# Designing a minibinder for dephospho-CoA kinase

The target is dephospho-CoA kinase from Bacteroidota.

Target sequence: MIVLGITGTLGAGKGTIVAYLKEQYHFKHYSVRAYLTAVIEARGLPVNRDSMVLVANELRAKYAPSFIVDELYEKAAKEGHPCIIESIRTPGEVESLRAKKSFRLLAVDAQAEIRYHRIVGRNSATDHVSYEEFIANEQREMNAVDPHKQNLSKCMEMADYHLDNSENLEHLYAQVETLIKKILP

Starting minibinder, 65 residues: MSERARELFEIYVRVAEEDDPEDAYDFFERVGESTLSAEEAEELLRLMDEQFEESQREFAARYRR

The two are predicted to dock like this:
Amino acid sequence: MIVLGITGTLGAGKGTIVAYLKEQYHFKHYSVRAYLTAVIEARGLPVNRDSMVLVANELRAKYAPSFIVDELYEKAAKEGHPCIIESIRTPGEVESLRAKKSFRLLAVDAQAEIRYHRIVGRNSATDHVSYEEFIANEQREMNAVDPHKQNLSKCMEMADYHLDNSENLEHLYAQVETLIKKILP
Amino acid sequence: MSERARELFEIYVRVAEEDDPEDAYDFFERVGESTLSAEEAEELLRLMDEQFEESQREFAARYRR
């Protein structure tokens, strides 16, 4: 049983890869978001962003920063299918999952200009968000003053595999196929 | 509702569906602050909160199936 973690920059196409693996290779998908929503519902809390932040912070403080992904791993191991654990955000989560069997981390990225076009679109919002503004907003979040954004950069550096989605889907899928040959029997 | 806020909201919805919705939310919150009036930005955030909530329920339902 293989467990893939996925991380990467906004607009790089993480969802495309998840969909491809689910559809073509029947990977199961375990999500921090889904886990938290189930806890929120069981507690009778409103299903919104504030409840998710509250519950996530509580669980991580009470048990461990990696608690939620550890729980997802245990569920995945019990069910025994090749799977994806989504929304890995911190080096501590990566370290915890790496200590378990069969975990691999995948980082997805693409050229900033390509991601800009995917994110803000071609004609409808370019007058309101320039490429320079996109870069500035992304760079401020990725510069060293915000520990949460440093966590993304660090997680991507820790990845076992790196995929580049700067070209077309055929090129991306070819990289995924090469990866699959390495990790599945 | 302002046309600009609605355009940014529609882009947010697409990005949140195609990528990480939490990252999309954070990015478009900042874009709203830097490109819209305070009233427009508040309206955008309200719409994004509603969509995030709806998307989360739908995502979780699919995950459980």

Every structure and binding outcome described here is a computational prediction, not a measurement.

## Round 1: R14F + L45K + F59D

In the binder, R14 hydrogen-bonds to the backbone of target R118 and I119. In helix 3, L45 has no steady contact, and F59 rests against target H29, S31, R33 and A34. Do these mutations make a better predicted binder?

Result: Yes, and this variant becomes the parent, the design that further mutations build on. F14 lies against target R122, K45 stays uninvolved, and D59 forms a salt bridge with target R33. That charge pairing plausibly helps, though the mutations are not tested separately.

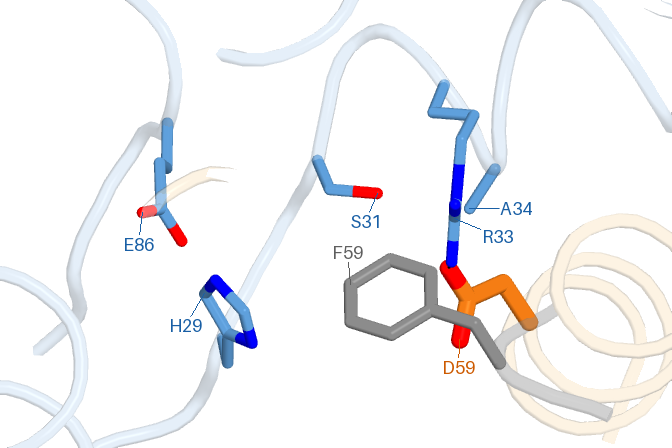
F59D near target S31, R33 and A34, with the old side chain gray, the new one orange and target residues blue. Each close-up shows one of several predicted models, with close polar atoms joined by dashes; the discussion ignores those that don't recur across predictions.

## Round 2: D23E + D59W

Binder D23, in helix 2, forms a salt bridge with target R89, as D59 does with target R33. Would this variant be predicted to bind better or worse than the parent?

Result: Far worse, so the parent stays. E23 switches to target K14, while W59 leans on target H29, S31 and R33. Tryptophan cannot balance arginine's charge, and losing both original pairings may explain the drop.

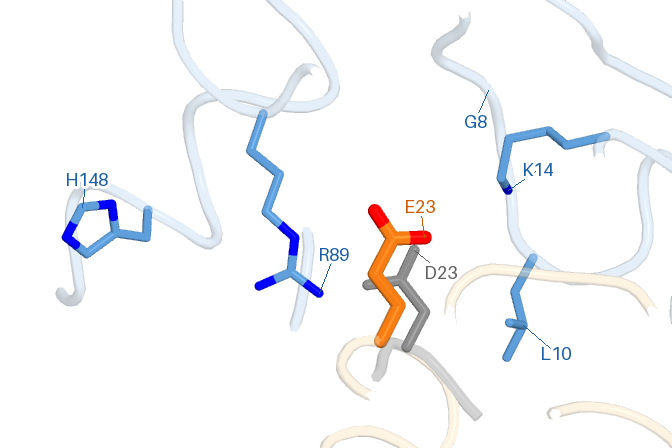
D23E beside target K14 and R89.

## Round 3: F14K + Y25W + A60H

Binder F14 touches target R122, Y25 touches target R49, and A60 touches target T37. Are these mutations expected to increase affinity?

Result: No; a decrease is expected. W25 still meets R49 and H60 adds a hydrogen bond to target E41, but K14 finds no steady partner. Losing the contact at position 14 may outweigh the added bond.

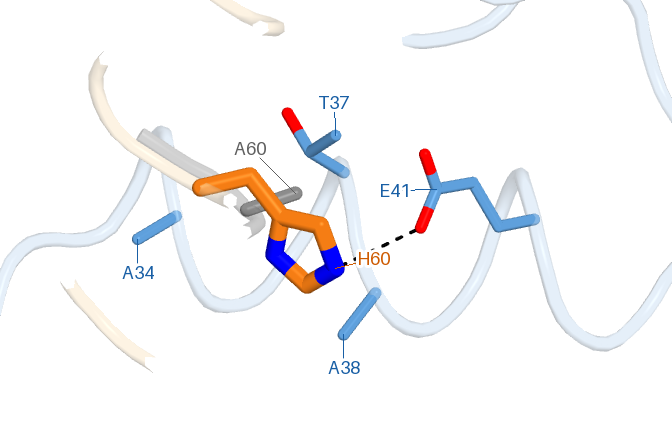
A60H among target T37, A38 and E41.

## Round 4: E22L + Q56N

Binder E22 pairs with target R89 and touches M52. Q56, in helix 3, hydrogen-bonds to target T37 and the N48 backbone. Does the model make this variant a better binder?

Result: No, a worse one. L22 lies against target R49 and R89, and the shorter N56 hydrogen-bonds to target R33. Losing the salt bridge at position 22 is a likely cost, though either mutation could contribute.

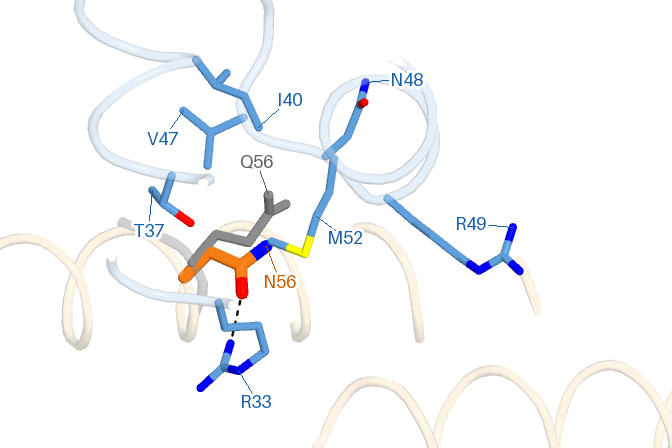
Q56N near target R33, T37 and N48.

## Round 5: D23G + R64A

Binder D23 and R64 form salt bridges with target R89 and E41, respectively. Would the modelled variant bind better or worse than the parent?

Result: Worse. G23 only grazes target L10 and R89, and A64 has no lasting contact. Both charge pairs disappear, and glycine may also loosen helix 2.

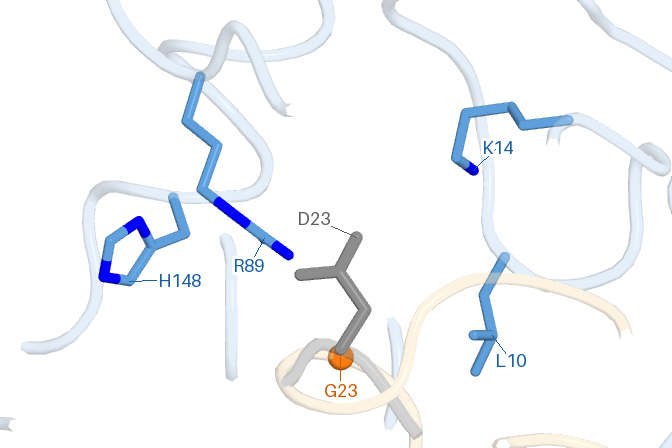
D23G near target L10 and R89.

## Round 6: Y25N + E53K

Binder Y25 rests on target R49, and E53 on target N48 in the same loop. Is affinity expected to rise?

Result: No; a large decrease is expected. The variant cannot be placed reliably, so its contacts are unknown. Removing an aromatic ring and adding positive charge near target R49 could both hurt.

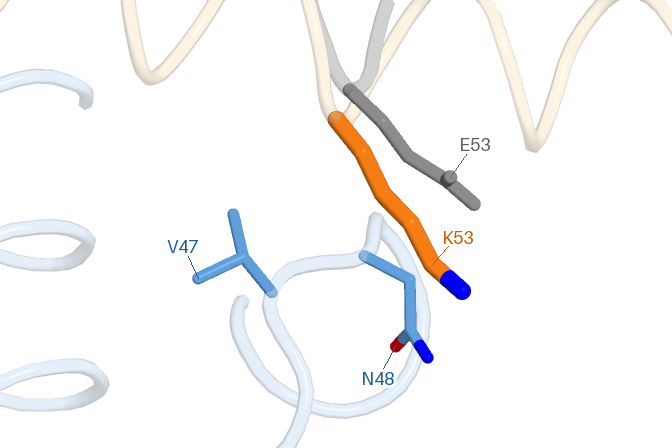
E53K near target V47 and N48, with the variant overlaid on the parent's pose.

## Round 7: V15A + P21R + D23S

Binder V15 nestles against target L10 and I119, P21 touches target R33, and D23 pairs with target R89. Do these mutations make a better predicted binder?

Result: No, a worse one. A15 loses the hydrophobic contact, R21 brings positive charge close to target R33, and S23 hardly reaches R89. Each is a plausible liability.

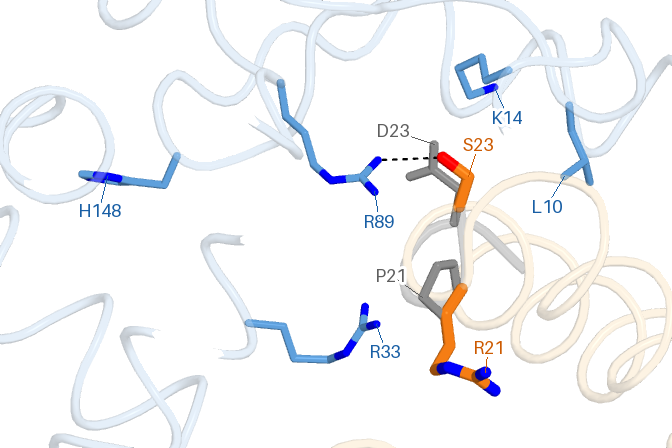
D23S and P21R near target K14, R33 and R89.

## Round 8: E53I + A60G

In binder helix 3, E53 touches target N48 and A60 touches target T37. Would this variant be predicted to bind better or worse than the parent?

Result: Worse. I53 adds contact with target V47, but G60 no longer reaches the target, and binder Q56 stops resting against target T37 and V47. Glycine may leave a gap and weaken the helix.

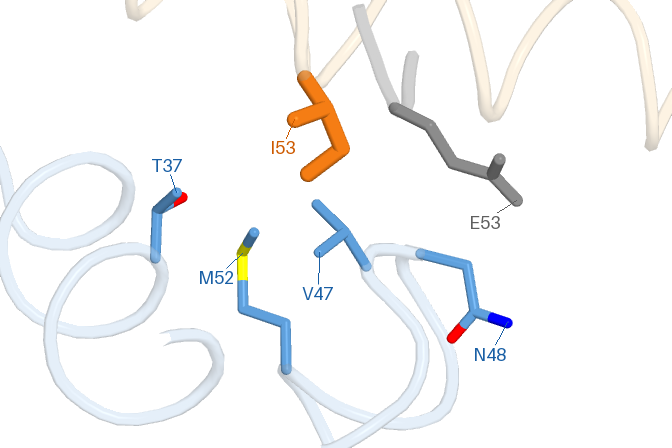
E53I beside target V47 and N48.

## Round 9: D20Q + D26W + Q56T

Binder D20, in a loop, forms a salt bridge with target R89, and D26 forms one with target R49. Q56 hydrogen-bonds to target T37 and N48. Is an increase in affinity expected?

Result: No; a decrease is expected. Q20 keeps a hydrogen bond to R89, W26 moves to target H148, and T56 hydrogen-bonds to target R33. Neutral contacts probably substitute poorly for the lost charge pairs.

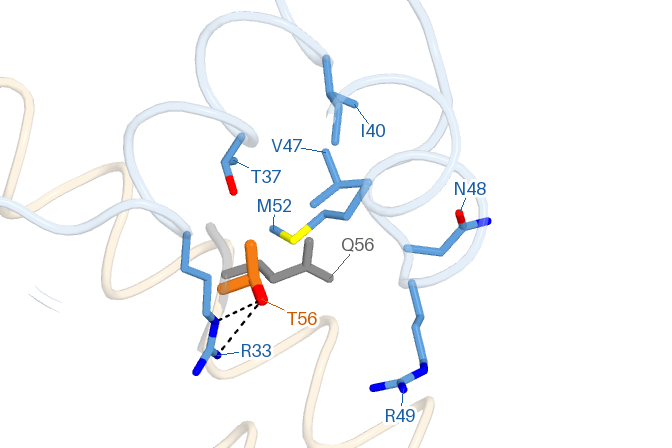
Q56T among target R33, T37, V47 and M52.

## Round 10: D26E + Q56E

Binder D26 pairs with target R49, while Q56 bonds to target T37 and the N48 backbone. Does the model make this variant a better binder?

Result: No, a far worse one. E26 leaves R49 for target R89 and H148. E56 gains a salt bridge with target R33 but gives up the old hydrogen bonds. Where an acid sits seems to matter more than simply adding negative charge.

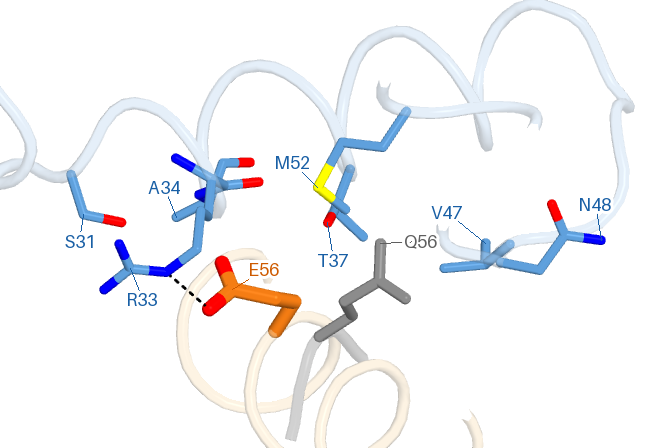
Q56E near target R33, T37 and M52.

## Round 11: F14R + T35I

Binder F14 lies against target R122, and T35, in helix 2, only brushes target H128 and E133. Would the modelled variant bind better or worse than the parent?

Result: Better, and it becomes the parent. The restored R14 hydrogen-bonds to the backbone of target R118, despite the nearby positive R122, and I35 settles against target H128. Either may help, and the gain suggests that round 1 did not depend on phenylalanine.

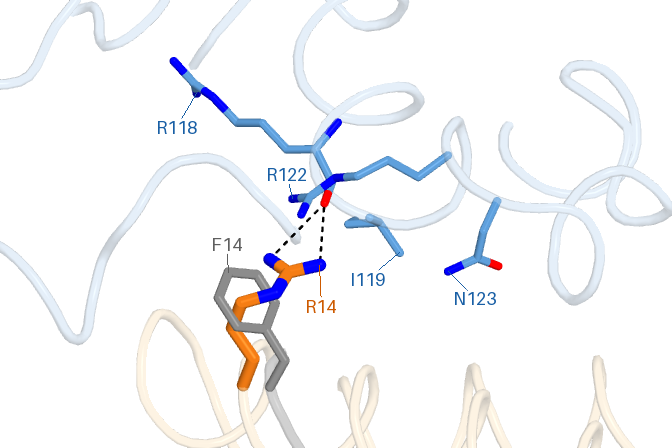
F14R near target R118, I119 and R122.

## Round 12: V31L + D59W

Binder V31, in helix 2, touches target V129. D59 pairs with target R33 and touches A34. Are these mutations expected to increase affinity?

Result: No; a decrease is expected. L31 also reaches target N137, but W59 rests only on target H29, and binder E18 loses its backbone bonds to target G15 and T16. The missing R33 salt bridge is again a suspect.

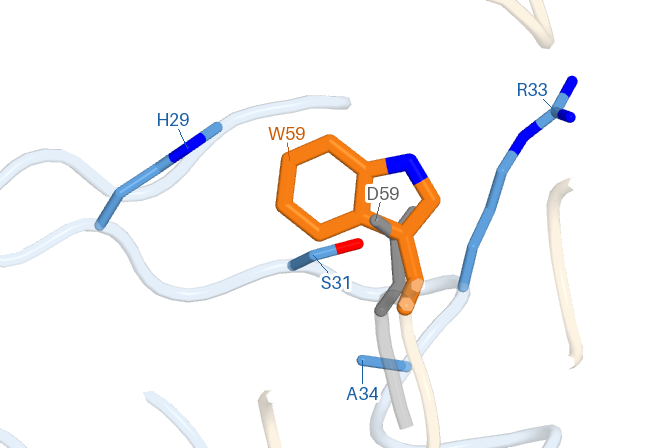
D59W near target H29, R33 and A34.

## Round 13: D23E + D59W

This pair returns on the current parent, where D23 pairs with target R89 and D59 with target R33. Does it make a better predicted binder?

Result: No, a far worse one. E23 now pairs with target K149, and W59 touches target A34. As in round 2, both original salt bridges vanish, so the repeat cannot separate the two mutations.

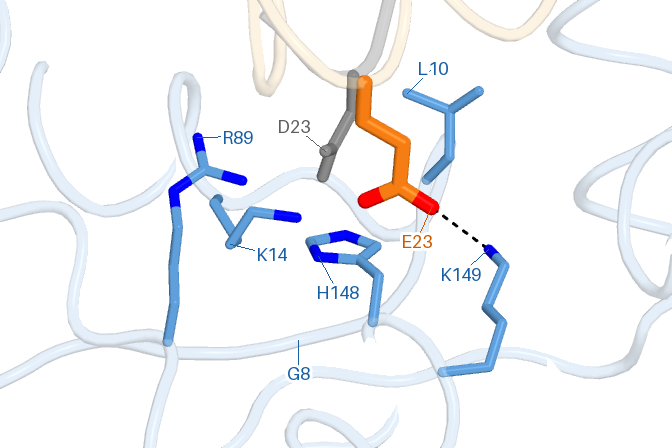
D23E near target R89 and K149.

## Round 14: I11M + E18D

In binder helix 1, I11 grazes target I119 and T126, and the E18 backbone hydrogen-bonds to those of target G15 and T16. Would this variant be predicted to bind better or worse than the parent?

Result: Worse. M11 reaches target V120 and A125, while D18 keeps only the G15 bond. Aspartate favors helices less than glutamate does and may disturb this backbone fit.

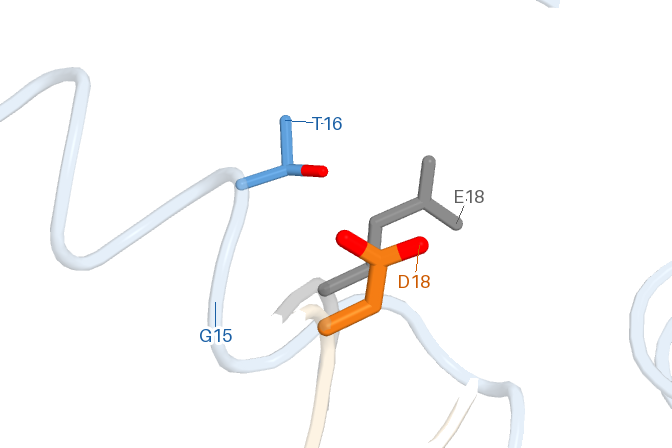
E18D beside target G15 and T16.

## Round 15: D23E + Q56N

Binder D23 pairs with target R89 but sits near the like-charged target E141. Q56 hydrogen-bonds to target T37 and N48. Is affinity expected to rise?

Result: Yes, an increase is expected, and this variant becomes the parent. The longer E23 bridges target K14 and R89, apparently clear of E141. N56 hydrogen-bonds to target R33 and touches T37. Both mutations appeared in poorer variants, alongside D59W or E22L, which suggests that those partners were costly or that context matters.

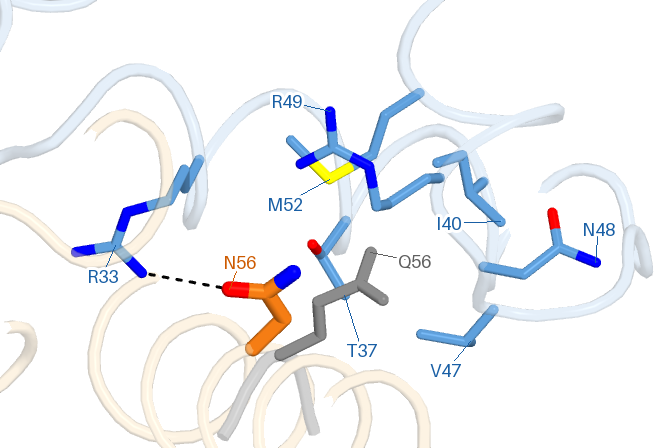
Q56N beside target R33 and T37.

## Round 16: R30S + V31L

Binder R30 forms a salt bridge with target E141 while lying against the positive R140. V31 only skims target V129 and N137. Does the model make this variant a better binder?

Result: No, a worse one. S30 and the L31 backbone hydrogen-bond to N137, but the E141 pairing goes, as do binder E18's bonds to target G15 and T16. Those losses may outweigh any relief from repulsion.

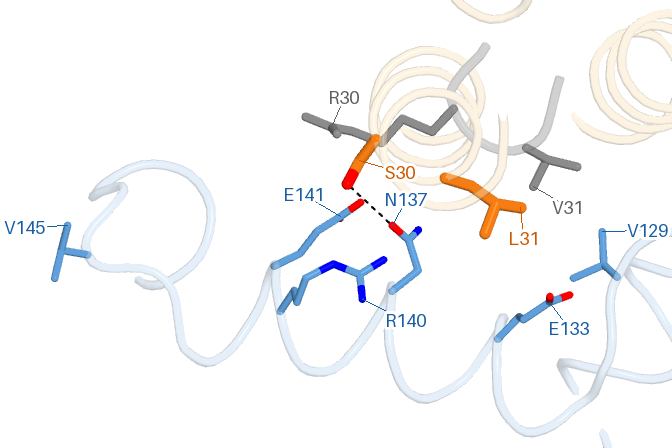
R30S and V31L near target V129, N137, R140 and E141.

## Round 17: V15A + E18D + V31L

Binder V15 rests on target I119, E18 makes backbone bonds with target G15 and T16, and V31 lightly touches target V129 and N137. Would the modelled variant bind better or worse than the parent?

Result: Worse. L31 fits more closely against V129 and N137, but A15 loses contact and D18 barely reaches G15 and T16. Binder R14 and D19 also lose bonds to the target backbone, suggesting that helix 1 sits less securely.

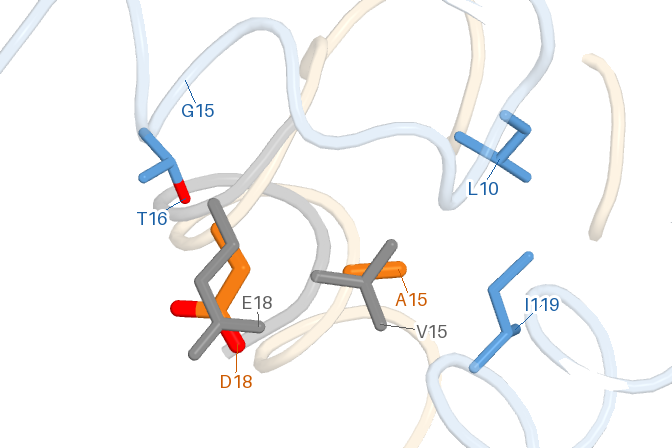
E18D and V15A near target G15, T16 and I119.

## What the target wants

The best design is the round 15 variant, which carries D23E + T35I + L45K + Q56N + F59D. It is predicted to bind far better than the starting design, with a confidently modelled interface.

Final sequence: MSERARELFEIYVRVAEEDDPEEAYDFFERVGESILSAEEAEELKRLMDEQFEESNREDAARYRR

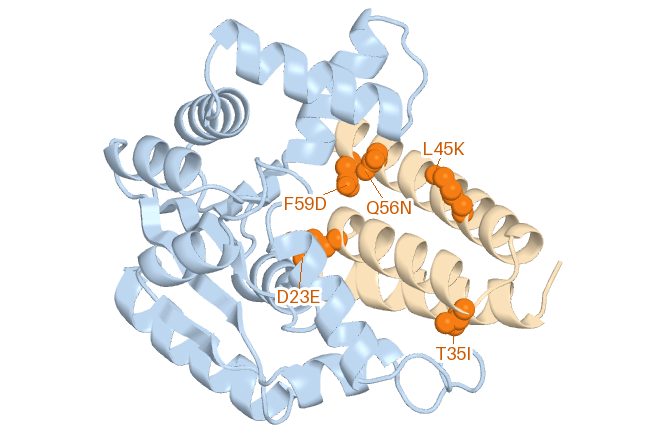
The final complex, with the target pale blue, the binder pale orange and side chains that differ from the start as orange spheres.

Because mutations come in groups, preferences at single positions remain inferences. The predictions favor well-placed acids facing the target's positive residues: binder D19 and E23 at target K14, binder D20, E22 and E23 at target R89, D26 at target R49, and D59 at target R33. Binder R30 and R64 supply the opposite charge for target E141 and E41.

They also favor close backbone contact, with binder E18 and D19 against target G11 to T16, and R14 bonding to target R118 and I119. A small amide at binder position 56 suits target R33 when paired with E23.

Hydrophobic and aromatic side chains complete the modelled interface. Binder V15, F27 and F28 cover target I119, and I35 meets target V129. Binder Y25 and F52 lie on target R49, while A60 and Y63 rest along the target helix around A38.

The predictions disfavor variants that remove salt bridges, put tryptophan at binder position 59, shorten V15 or E18, introduce glycine into a helix, or add positive charge at 21 or 53. Leucine at 31 adds contacts yet appears only in poorer variants, so extra contact is no assurance of better predicted binding.